Stepwise mutation of an antibody Fv against the UPF0102 protein D6832_07175

The target was the UPF0102 protein D6832_07175 from Alphaproteobacteria.

Target sequence: MPFDALPHWPSGPGTRLARRRRGRRSQLAGHAAEAEVARHYERRGARILARRWRGRAGEIDLIAEDGGRVVFVEVRLRRSHAEAAESIGPAKLARLTAAAEEYLGRAFGHSGVPARIDAALVDRLGRIRILPGILPA

Starting Fv, numbered sequentially along each chain: VH: QVQLQESGPGLVKPSETLSLTCSVSGGSKENIIVTWIRQPPGKGLEWVGYIYGDVLTYYNPSLKSRITISVAPSKNHFSLELTSMTAADTAVYYCARGLSEGERYYQYWGQGTLVTVSS VL: DIVMTQSPVSLPVTPGEPASISCNSSQSLLAGFGINYLDWYLQKPGQSPKLMIYLASNRAFGVPDRFSGSGSGTDFTLKISRVEAEDVGVYYCMQTAQLPMTFGPGTRVDIK

Predicted structure:
């Protein structure tokens, strides 16, 4: 199913059931976007090391190895790539960086491993745009 | 090999809008950070802002309400617009970029273009 | 904003002798993955800035090995082991750890 077919759930007065359905659909859309992003990296020769990895500082959507570098991927699903890019704020970047360093410490014994953080921007049509090496906050 | 060249007016009247173009040839075009930096005569360097690919722009807060940075669809031409010019905006304006995607250390610079604000 | 300072303001040198320039930041430039986001540029008279050192210690393409960078956190140094006449100009440090990106005020290197 293409991401452009995923439901757009408008805000409105809700019941507990309506709020549950919106939460489930949003979670399912996020998982589908992450899966498509993982396939995108794999088609480009990367190997997926972890999905939804949880550290003390936060959760990392995807972790891949690409060309001898560990790539930590933040997946953002929005109406457009520009909206997705703008949704990644300094506080989120700081938490993501801390979680990434925790992963490297656990997996390799230190955080000096070649690594970067990418934003994977997914629009409402499911089109993926990768911004490699986004600036840590 | 990557080459950059700034072009635009050398003289701008106070309160008018500056429009500069950075022409970029060579090198990769995907997800490149192209930045604008200015230097008032005899003074130091000031970061103006940058565009990351064609999706993210960041501006110096000191200029934020007056700046627009954009890119042509071909990604060969980058524009800087700065409104409400004053004498304080007199400077040499440079565009610069890295070699590869996402690089924020600038290996390649244009020659710079002097913009004078004068009545 | 991260404030960058440099010392000395002016550095007269004799060719063949070493030179050292300091750069300090008001906040740590040591960011994720053990990387210091500090670069050094040389602006020769009448020219655009030229990248000399990136990420604290890496020489840019074409930069002679007499140039080296060191430091971490808030304190950084550019060294020239044997100054040559072509090394004259203004040296700027620049931080890219936090927006807005900011430059130091420059150190002028001149032949005595």
């Amino acid at each position: 199913m293409p991401f452009d077919a995923l439901p757009h759930w408008p805000s409105g007065p809700g019941t507990r059931l309506a709020r549950r359905r919106r939460g489930r659909r949003s979670q399912l859309a996020g998982h589908a976007a992450e899966a498509e992003v993982a396939r995108h990296y794999e088609r480009r020769g990367a190997r997926i090391l972890a999905r939804r990895w949880r550290g003390r500082a936060g959760e990392i959507d995807l972790i891949a190895e690409d060309g001898g570098r560990v790539v930590f991927v933040e997946v953002r699903l929005r109406r457009s790539h520009a909206e997705a890019a703008e949704s990644i704020g300094p506080a989120k970047l700081a938490r993501l960086t801390a979680a990434a360093e925790e992963y490297l410490g656990r997996a390799f014994g230190h955080s000096g491993v070649p690594a970067r953080i990418d934003a994977a921007l997914v629009d409402r049509l499911g089109r993926i745009r990768i911004l490699p090496g986004i600036l840590p906050a | 090999q990557v080459q950059l060249q700034e072009s635009g007016p050398g003289l701008v009247k106070p309160s008018e809008t500056l429009s500069l173009t950075c022409s970029v040839s060579g090198g990769s075009k995907e997800n490149i950070i192209v930045t604008w930096i200015r230097q008032p005569p005899g003074k130091g360097l000031e970061w103006v802002g940058y565009i990351y690919g064609d999706v993210l722009t960041y501006y110096n807060p000191s200029l934020k309400s007056r700046i627009t940075i954009s890119v042509a669809p071909s990604k060969n031409h980058f524009s800087l617009e700065l409104t409400s010019m004053t004498a304080a905006d007199t400077a040499v304006y440079y565009c610069a970029r890295g070699l590869s995607e996402g690089e924020r250390y600038y290996q390649y610079w244009g020659q710079g273009t002097l913009v004078t604000v004068s009545s | 904003d991260i404030v960058m300072t440099q010392s000395p303001v002016s550095l007269p040198v004799t060719p063949g002798e070493p030179a050292s320039i300091s750069c300090n930041s008001s906040q740590s430039l040591l960011a994720g993955f053990g990387i210091n986001y500090l670069d050094w540029y040389l602006q020769k008279p009448g020219q655009s800035p030229k990248l000399m050192i990136y990420l604290a210690s890496n020489r840019a393409f074409g930069v002679p090995d007499r140039f080296s960078g060191s430091g971490s956190g808030t304190d950084f140094t550019l060294k020239i082991s044997r100054v040559e006449a072509e090394d004259v100009g203004v040296y700027y440090c620049m931080q890219t750890a936090q927006l807005p990106m900011t430059f130091g005020p420059g150190t002028r290197v001149d032949i005595k």

All structures and effects described here came from computational prediction, and none was confirmed by experiment.

The first step, heavy-chain N31T+D54S with light-chain F33W, gave a poorer predicted binder than the starting design. It exchanged an amide in CDR-H1 and an acid in CDR-H2 for small hydroxyl side chains and enlarged a ring in CDR-L1. Neither Fv could be placed reliably on the target, so contacts offered no explanation, and the starting sequence remained the working design.

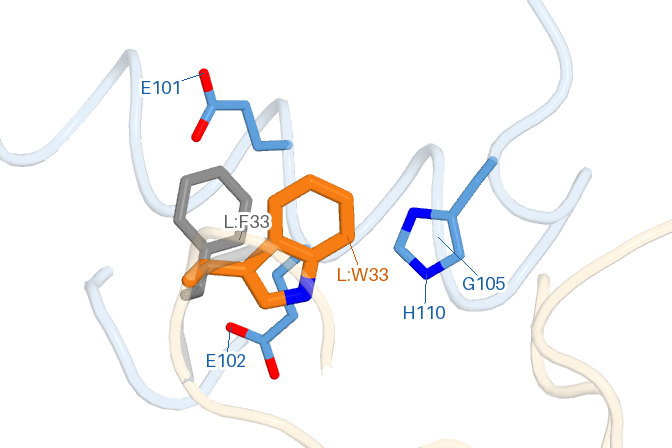
Light-chain F33W near target Glu101, Glu102 and His110, with the earlier binder overlaid on the new pose, the old side chain in gray, the new one in orange and target residues in blue. Each close-up shows one of several predicted models, with close polar atoms joined by dashes; only those that persist from model to model count as bonds in the text.

Heavy-chain V55I in CDR-H2 was predicted to strengthen binding and was adopted. The Fv now took a well-defined position, with Ile55 lying against target His81, Ala82, Ala85, Arg129 and Leu131. Isoleucine keeps the branching of valine but is longer by a carbon, which may have helped it fill this largely nonpolar patch between a helix and a strand.

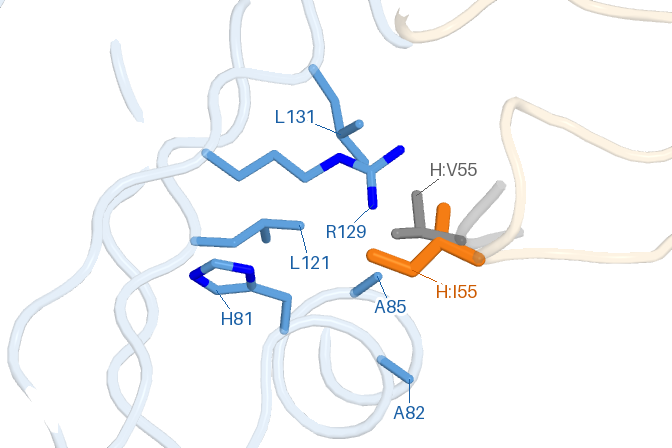
Heavy-chain V55I among target His81, Ala82, Ala85, Leu121, Arg129 and Leu131.

With heavy-chain N31F+Y52F+R104Y, predicted affinity decreased sharply. In the working design, heavy-chain Asn31 had hydrogen-bonded to target Arg129 and the backbone of Ile130. Heavy-chain Tyr52 had rested on target Leu131 and bonded to the backbone of Pro132, while Arg104 in CDR-H3 lay against target Leu135. The variant had no dependable binding mode and was discarded. Phenylalanine side chains cannot make those hydrogen bonds, a plausible cost, although no single mutation could be blamed.

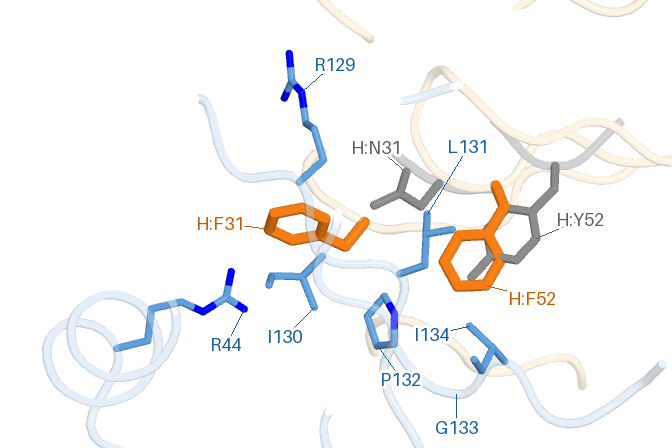
Heavy-chain N31F and Y52F beside the target segment from Arg129 to Ile134.

Light-chain Y37T in CDR-L1 left predicted affinity essentially unchanged. Tyr37 had leaned on target Leu135, whereas the shorter threonine made no lasting contact. That interaction therefore seemed to contribute little, and with nothing gained the tyrosine stayed.

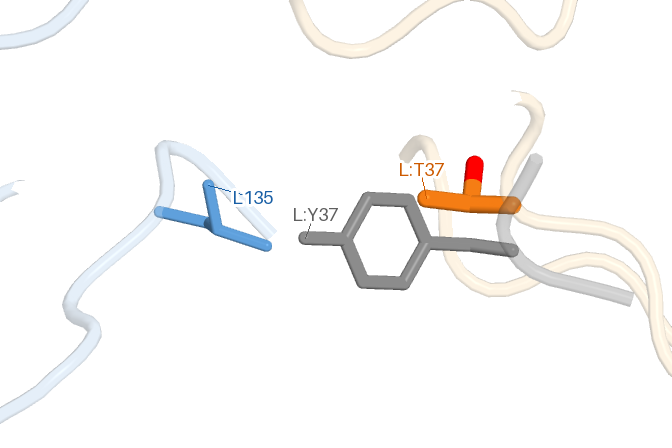
Light-chain Y37T next to target Leu135.

Light-chain A31F, in the same loop, outperformed the working design in silico and was carried forward. Alanine had not engaged the target consistently, but the phenyl ring reached target Leu135 and Pro136, both suitable partners for a hydrophobic group. Light-chain Tyr37 and heavy-chain Arg104 left Leu135, and the arginine instead lay against target Pro136 and hydrogen-bonded to the backbone of Gly133 and Pro136. The benefit may have come from both the added nonpolar surface and this rearrangement.

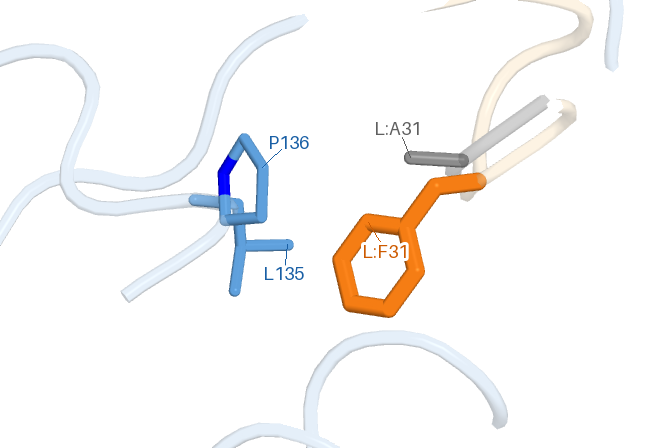
Light-chain A31F with target Leu135 and Pro136.

Heavy-chain N31D with light-chain F31A+L99N was a much poorer predicted binder and was dropped. It removed the ring just introduced, made a CDR-L3 residue touching target Ala137 polar, and replaced the heavy-chain asparagine that bonded to target Arg129 and Ile130 and rested on Pro132. No reliable complex remained. An aspartate side chain cannot donate a hydrogen bond to a backbone carbonyl, but its role could not be separated from the light-chain changes.

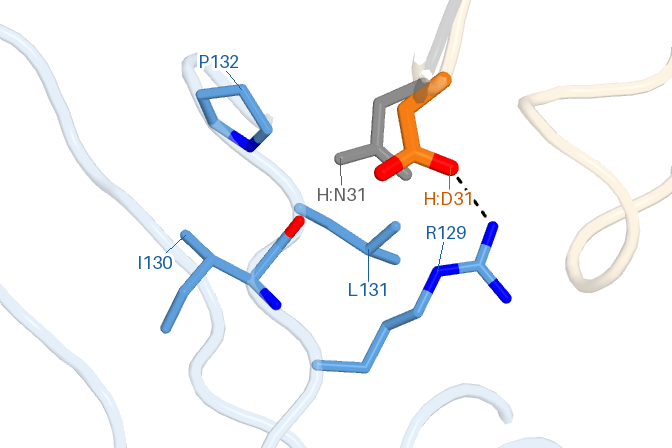
Heavy-chain N31D alongside target Arg129, Ile130, Leu131 and Pro132.

On its own, heavy-chain R104Q was predicted to weaken binding severely. The arginine had bonded to the backbone of target Gly133 and Pro136 and lain against the proline ring, and with glutamine the placement of the Fv became uncertain. Glutamine can also donate hydrogen bonds, but it is shorter and neutral, so reach or charge probably mattered.

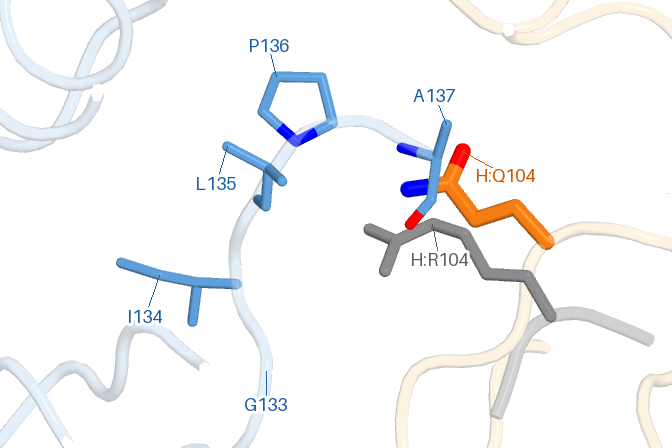
Heavy-chain R104Q beside target residues Gly133 to Ala137.

Heavy-chain R104F likewise underperformed in silico by a wide margin and yielded no well-defined complex. A ring could in principle cover target Pro136, but it offers no donors to the backbone. Nonpolar bulk was apparently no substitute for the guanidinium group.

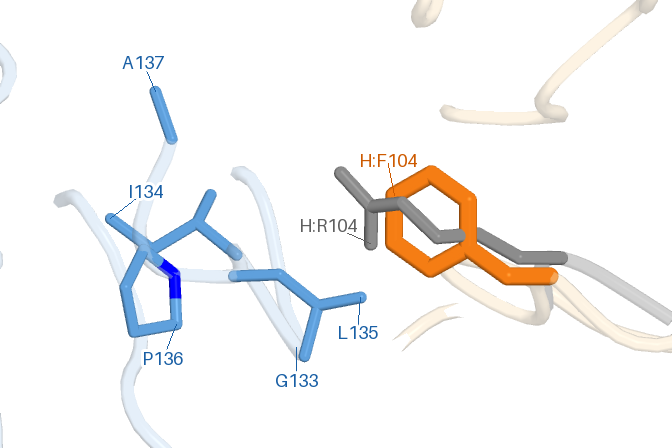
Heavy-chain R104F with the target stretch that includes Gly133 and Pro136.

For heavy-chain R104D, predicted affinity again decreased steeply, and the Fv could not be positioned with confidence. A short, negative side chain is ill suited to backbone carbonyls and to the nearby end of the target chain. Taken together, the substitutions suggested a need for a long, positively charged donor, and Arg104 was retained.

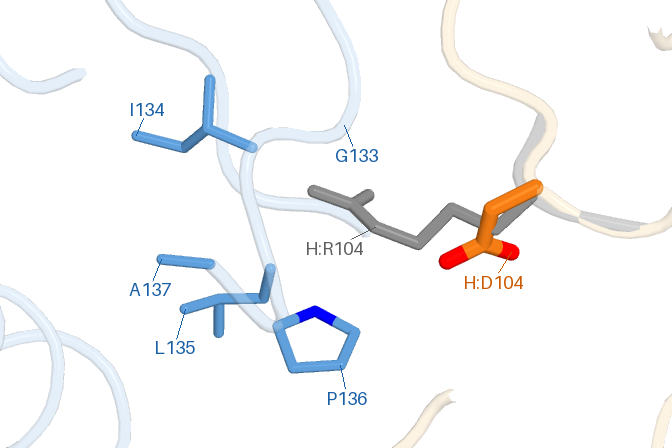
Heavy-chain R104D near target Gly133 to Ala137, with the variant overlaid on the earlier design's pose.

Heavy-chain Y58K+E103R with light-chain L99N was predicted to strengthen binding greatly and became the working design. The mutated residues did little to explain this. Heavy-chain position 58 made no persistent contact before or after, and light-chain Asn99 touched target Ala137 as leucine had. Heavy-chain Arg103, replacing a glutamate with no regular partner, even came close to the like charge of target Arg69.

Elsewhere, heavy-chain Tyr50, Tyr52 and Ile55 gained packing against target Ala137, Pro132 and Leu121, respectively. Ile55 left target Ala82, and heavy-chain Asn31 lost its hydrogen bonds. The Fv may thus have settled into a better overall fit, for which no individual mutation could be credited.

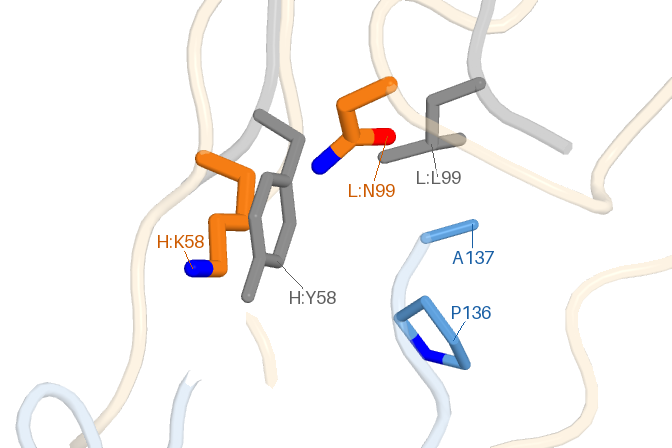
Light-chain L99N and heavy-chain Y58K, shown with target Pro136 and Ala137.

Heavy-chain I55P+T57F with light-chain G34P fell far short of the working design in predicted affinity and was rejected. Heavy-chain Ile55 had been seated against target His81, Leu121 and Arg129, while heavy-chain Thr57 and light-chain Gly34 only grazed target Glu86 and Glu101, respectively. The variant found no dependable position. Prolines restrict the backbone and could have distorted CDR-H2 and CDR-L1, though the lost isoleucine or the added ring might also have been responsible.

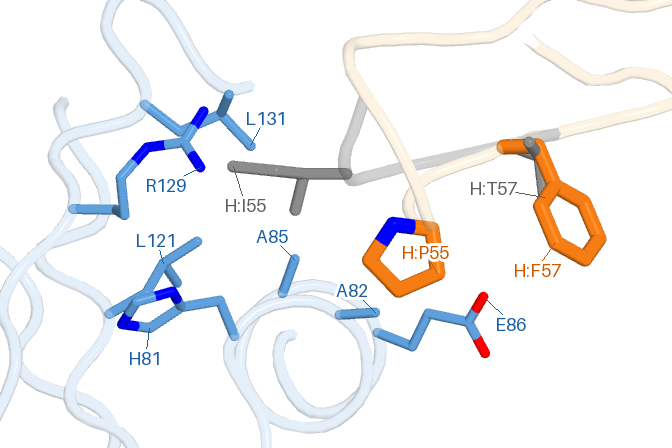
Heavy-chain I55P and T57F near target His81, Glu86, Leu121 and Arg129, with the variant overlaid on the earlier design's pose.

Heavy-chain G98P with light-chain F31A+N99L underperformed in silico and was not kept. Light-chain Phe31 had by now been touching target Leu93, Ala94 and Thr97 as well as Leu135 and Pro136, whereas alanine merely brushed Leu135. Light-chain position 99 still met target Ala137, and heavy-chain position 98 in CDR-H3 remained without a stable contact.

Heavy-chain Glu101 also lost its salt bridge to target Arg69, and heavy-chain Tyr50 and Leu56 lost packing on target Ala137 and Leu131. Renewed contacts from heavy-chain Asn31 and Arg104 evidently did not compensate. The smaller side chain at light-chain position 31 and a stiffened CDR-H3 were both possible causes.

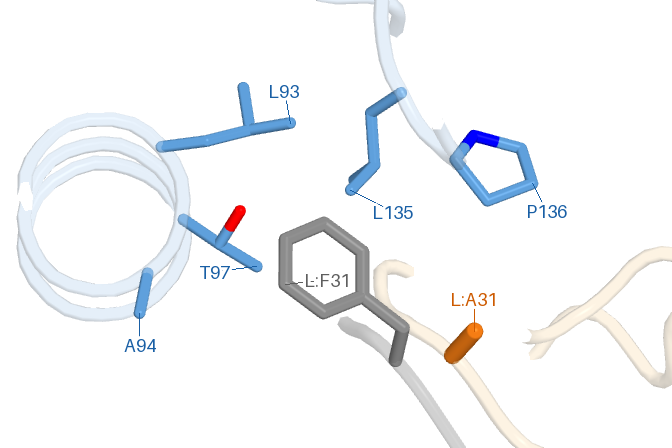
Light-chain F31A with target Leu93, Ala94, Thr97, Leu135 and Pro136.

Light-chain F31L made no appreciable difference to predicted affinity, so phenylalanine stayed. Leucine kept only the contact with target Pro136. Heavy-chain Arg104 shifted from target Leu135 to Pro136, heavy-chain Ile55 regained target Ala82, and heavy-chain Tyr50 lost its hold on target Ala137. A sizeable hydrophobic residue at light-chain position 31 thus seemed sufficient, without the wider reach of the ring.

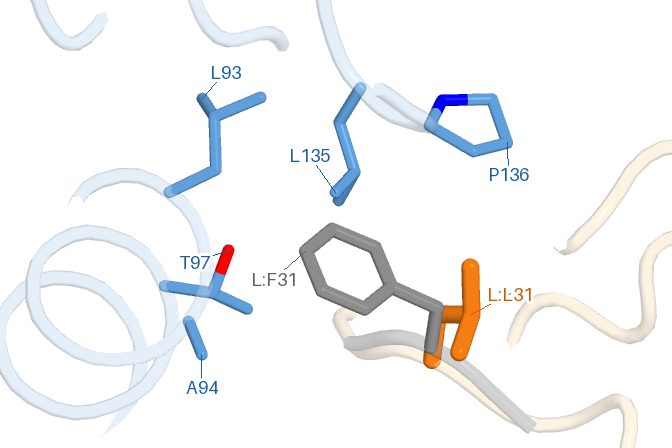
Light-chain F31L with target Leu93, Ala94, Thr97, Leu135 and Pro136.

Heavy-chain D54Y was predicted to weaken binding and was set aside. Asp54 had formed a salt bridge with target Arg129, which tyrosine scarcely contacted. The backbone of heavy-chain Gly53 gained a hydrogen bond to that arginine, but heavy-chain Ile55 lost target Leu121 and Arg129, and heavy-chain Tyr52 lost its packing on target Pro132. The charge pair probably also helped to seat the surrounding loop.

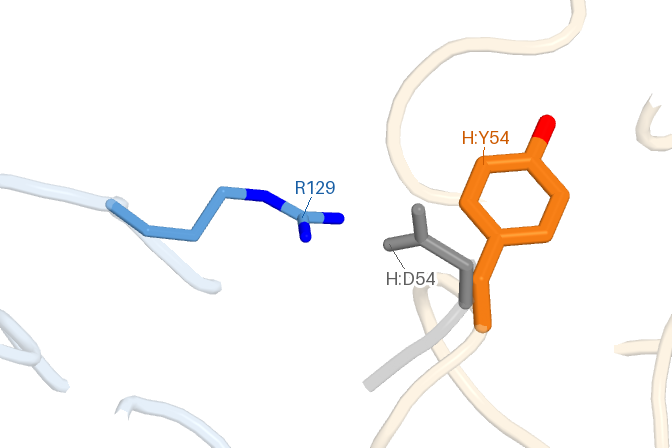
Heavy-chain D54Y beside target Arg129.

The best design overall therefore carried heavy-chain V55I+Y58K+E103R and light-chain A31F+L99N. It was a far better predicted binder than the start and had a confidently modelled interface.

Its sequence was: VH: QVQLQESGPGLVKPSETLSLTCSVSGGSKENIIVTWIRQPPGKGLEWVGYIYGDILTKYNPSLKSRITISVAPSKNHFSLELTSMTAADTAVYYCARGLSEGRRYYQYWGQGTLVTVSS VL: DIVMTQSPVSLPVTPGEPASISCNSSQSLLFGFGINYLDWYLQKPGQSPKLMIYLASNRAFGVPDRFSGSGSGTDFTLKISRVEAEDVGVYYCMQTAQNPMTFGPGTRVDIK

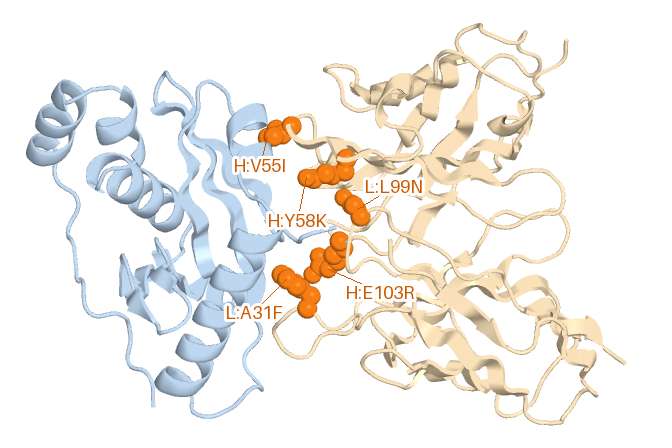
The whole final complex, with the target in pale blue, the Fv in pale orange and side chains that differ from the start as orange spheres.

The predictions favored a binder that held the target's C-terminal stretch, from Arg129 to Ala137, with both polar and nonpolar groups. Single mutations supported arginine at heavy-chain position 104 for the backbone around target Gly133, aspartate at heavy-chain position 54 opposite target Arg129, and isoleucine at heavy-chain position 55 against target His81 and Leu121. They also supported phenylalanine or leucine at light-chain position 31 over target Pro136.

Other contacts in the modelled complex were not tested in isolation. Heavy-chain Tyr50 and Tyr52 combined packing with backbone hydrogen bonds at target Ala137 and Pro132, and heavy-chain Glu101 paired with target Arg69 and Arg116. Light-chain Phe33 lay against a patch including target Phe72, Leu104 and Ile117. The predictions argued most strongly against replacing heavy-chain Arg104, then against trading heavy-chain Asp54 for an aromatic residue, and, more tentatively, against putting prolines into the binding loops.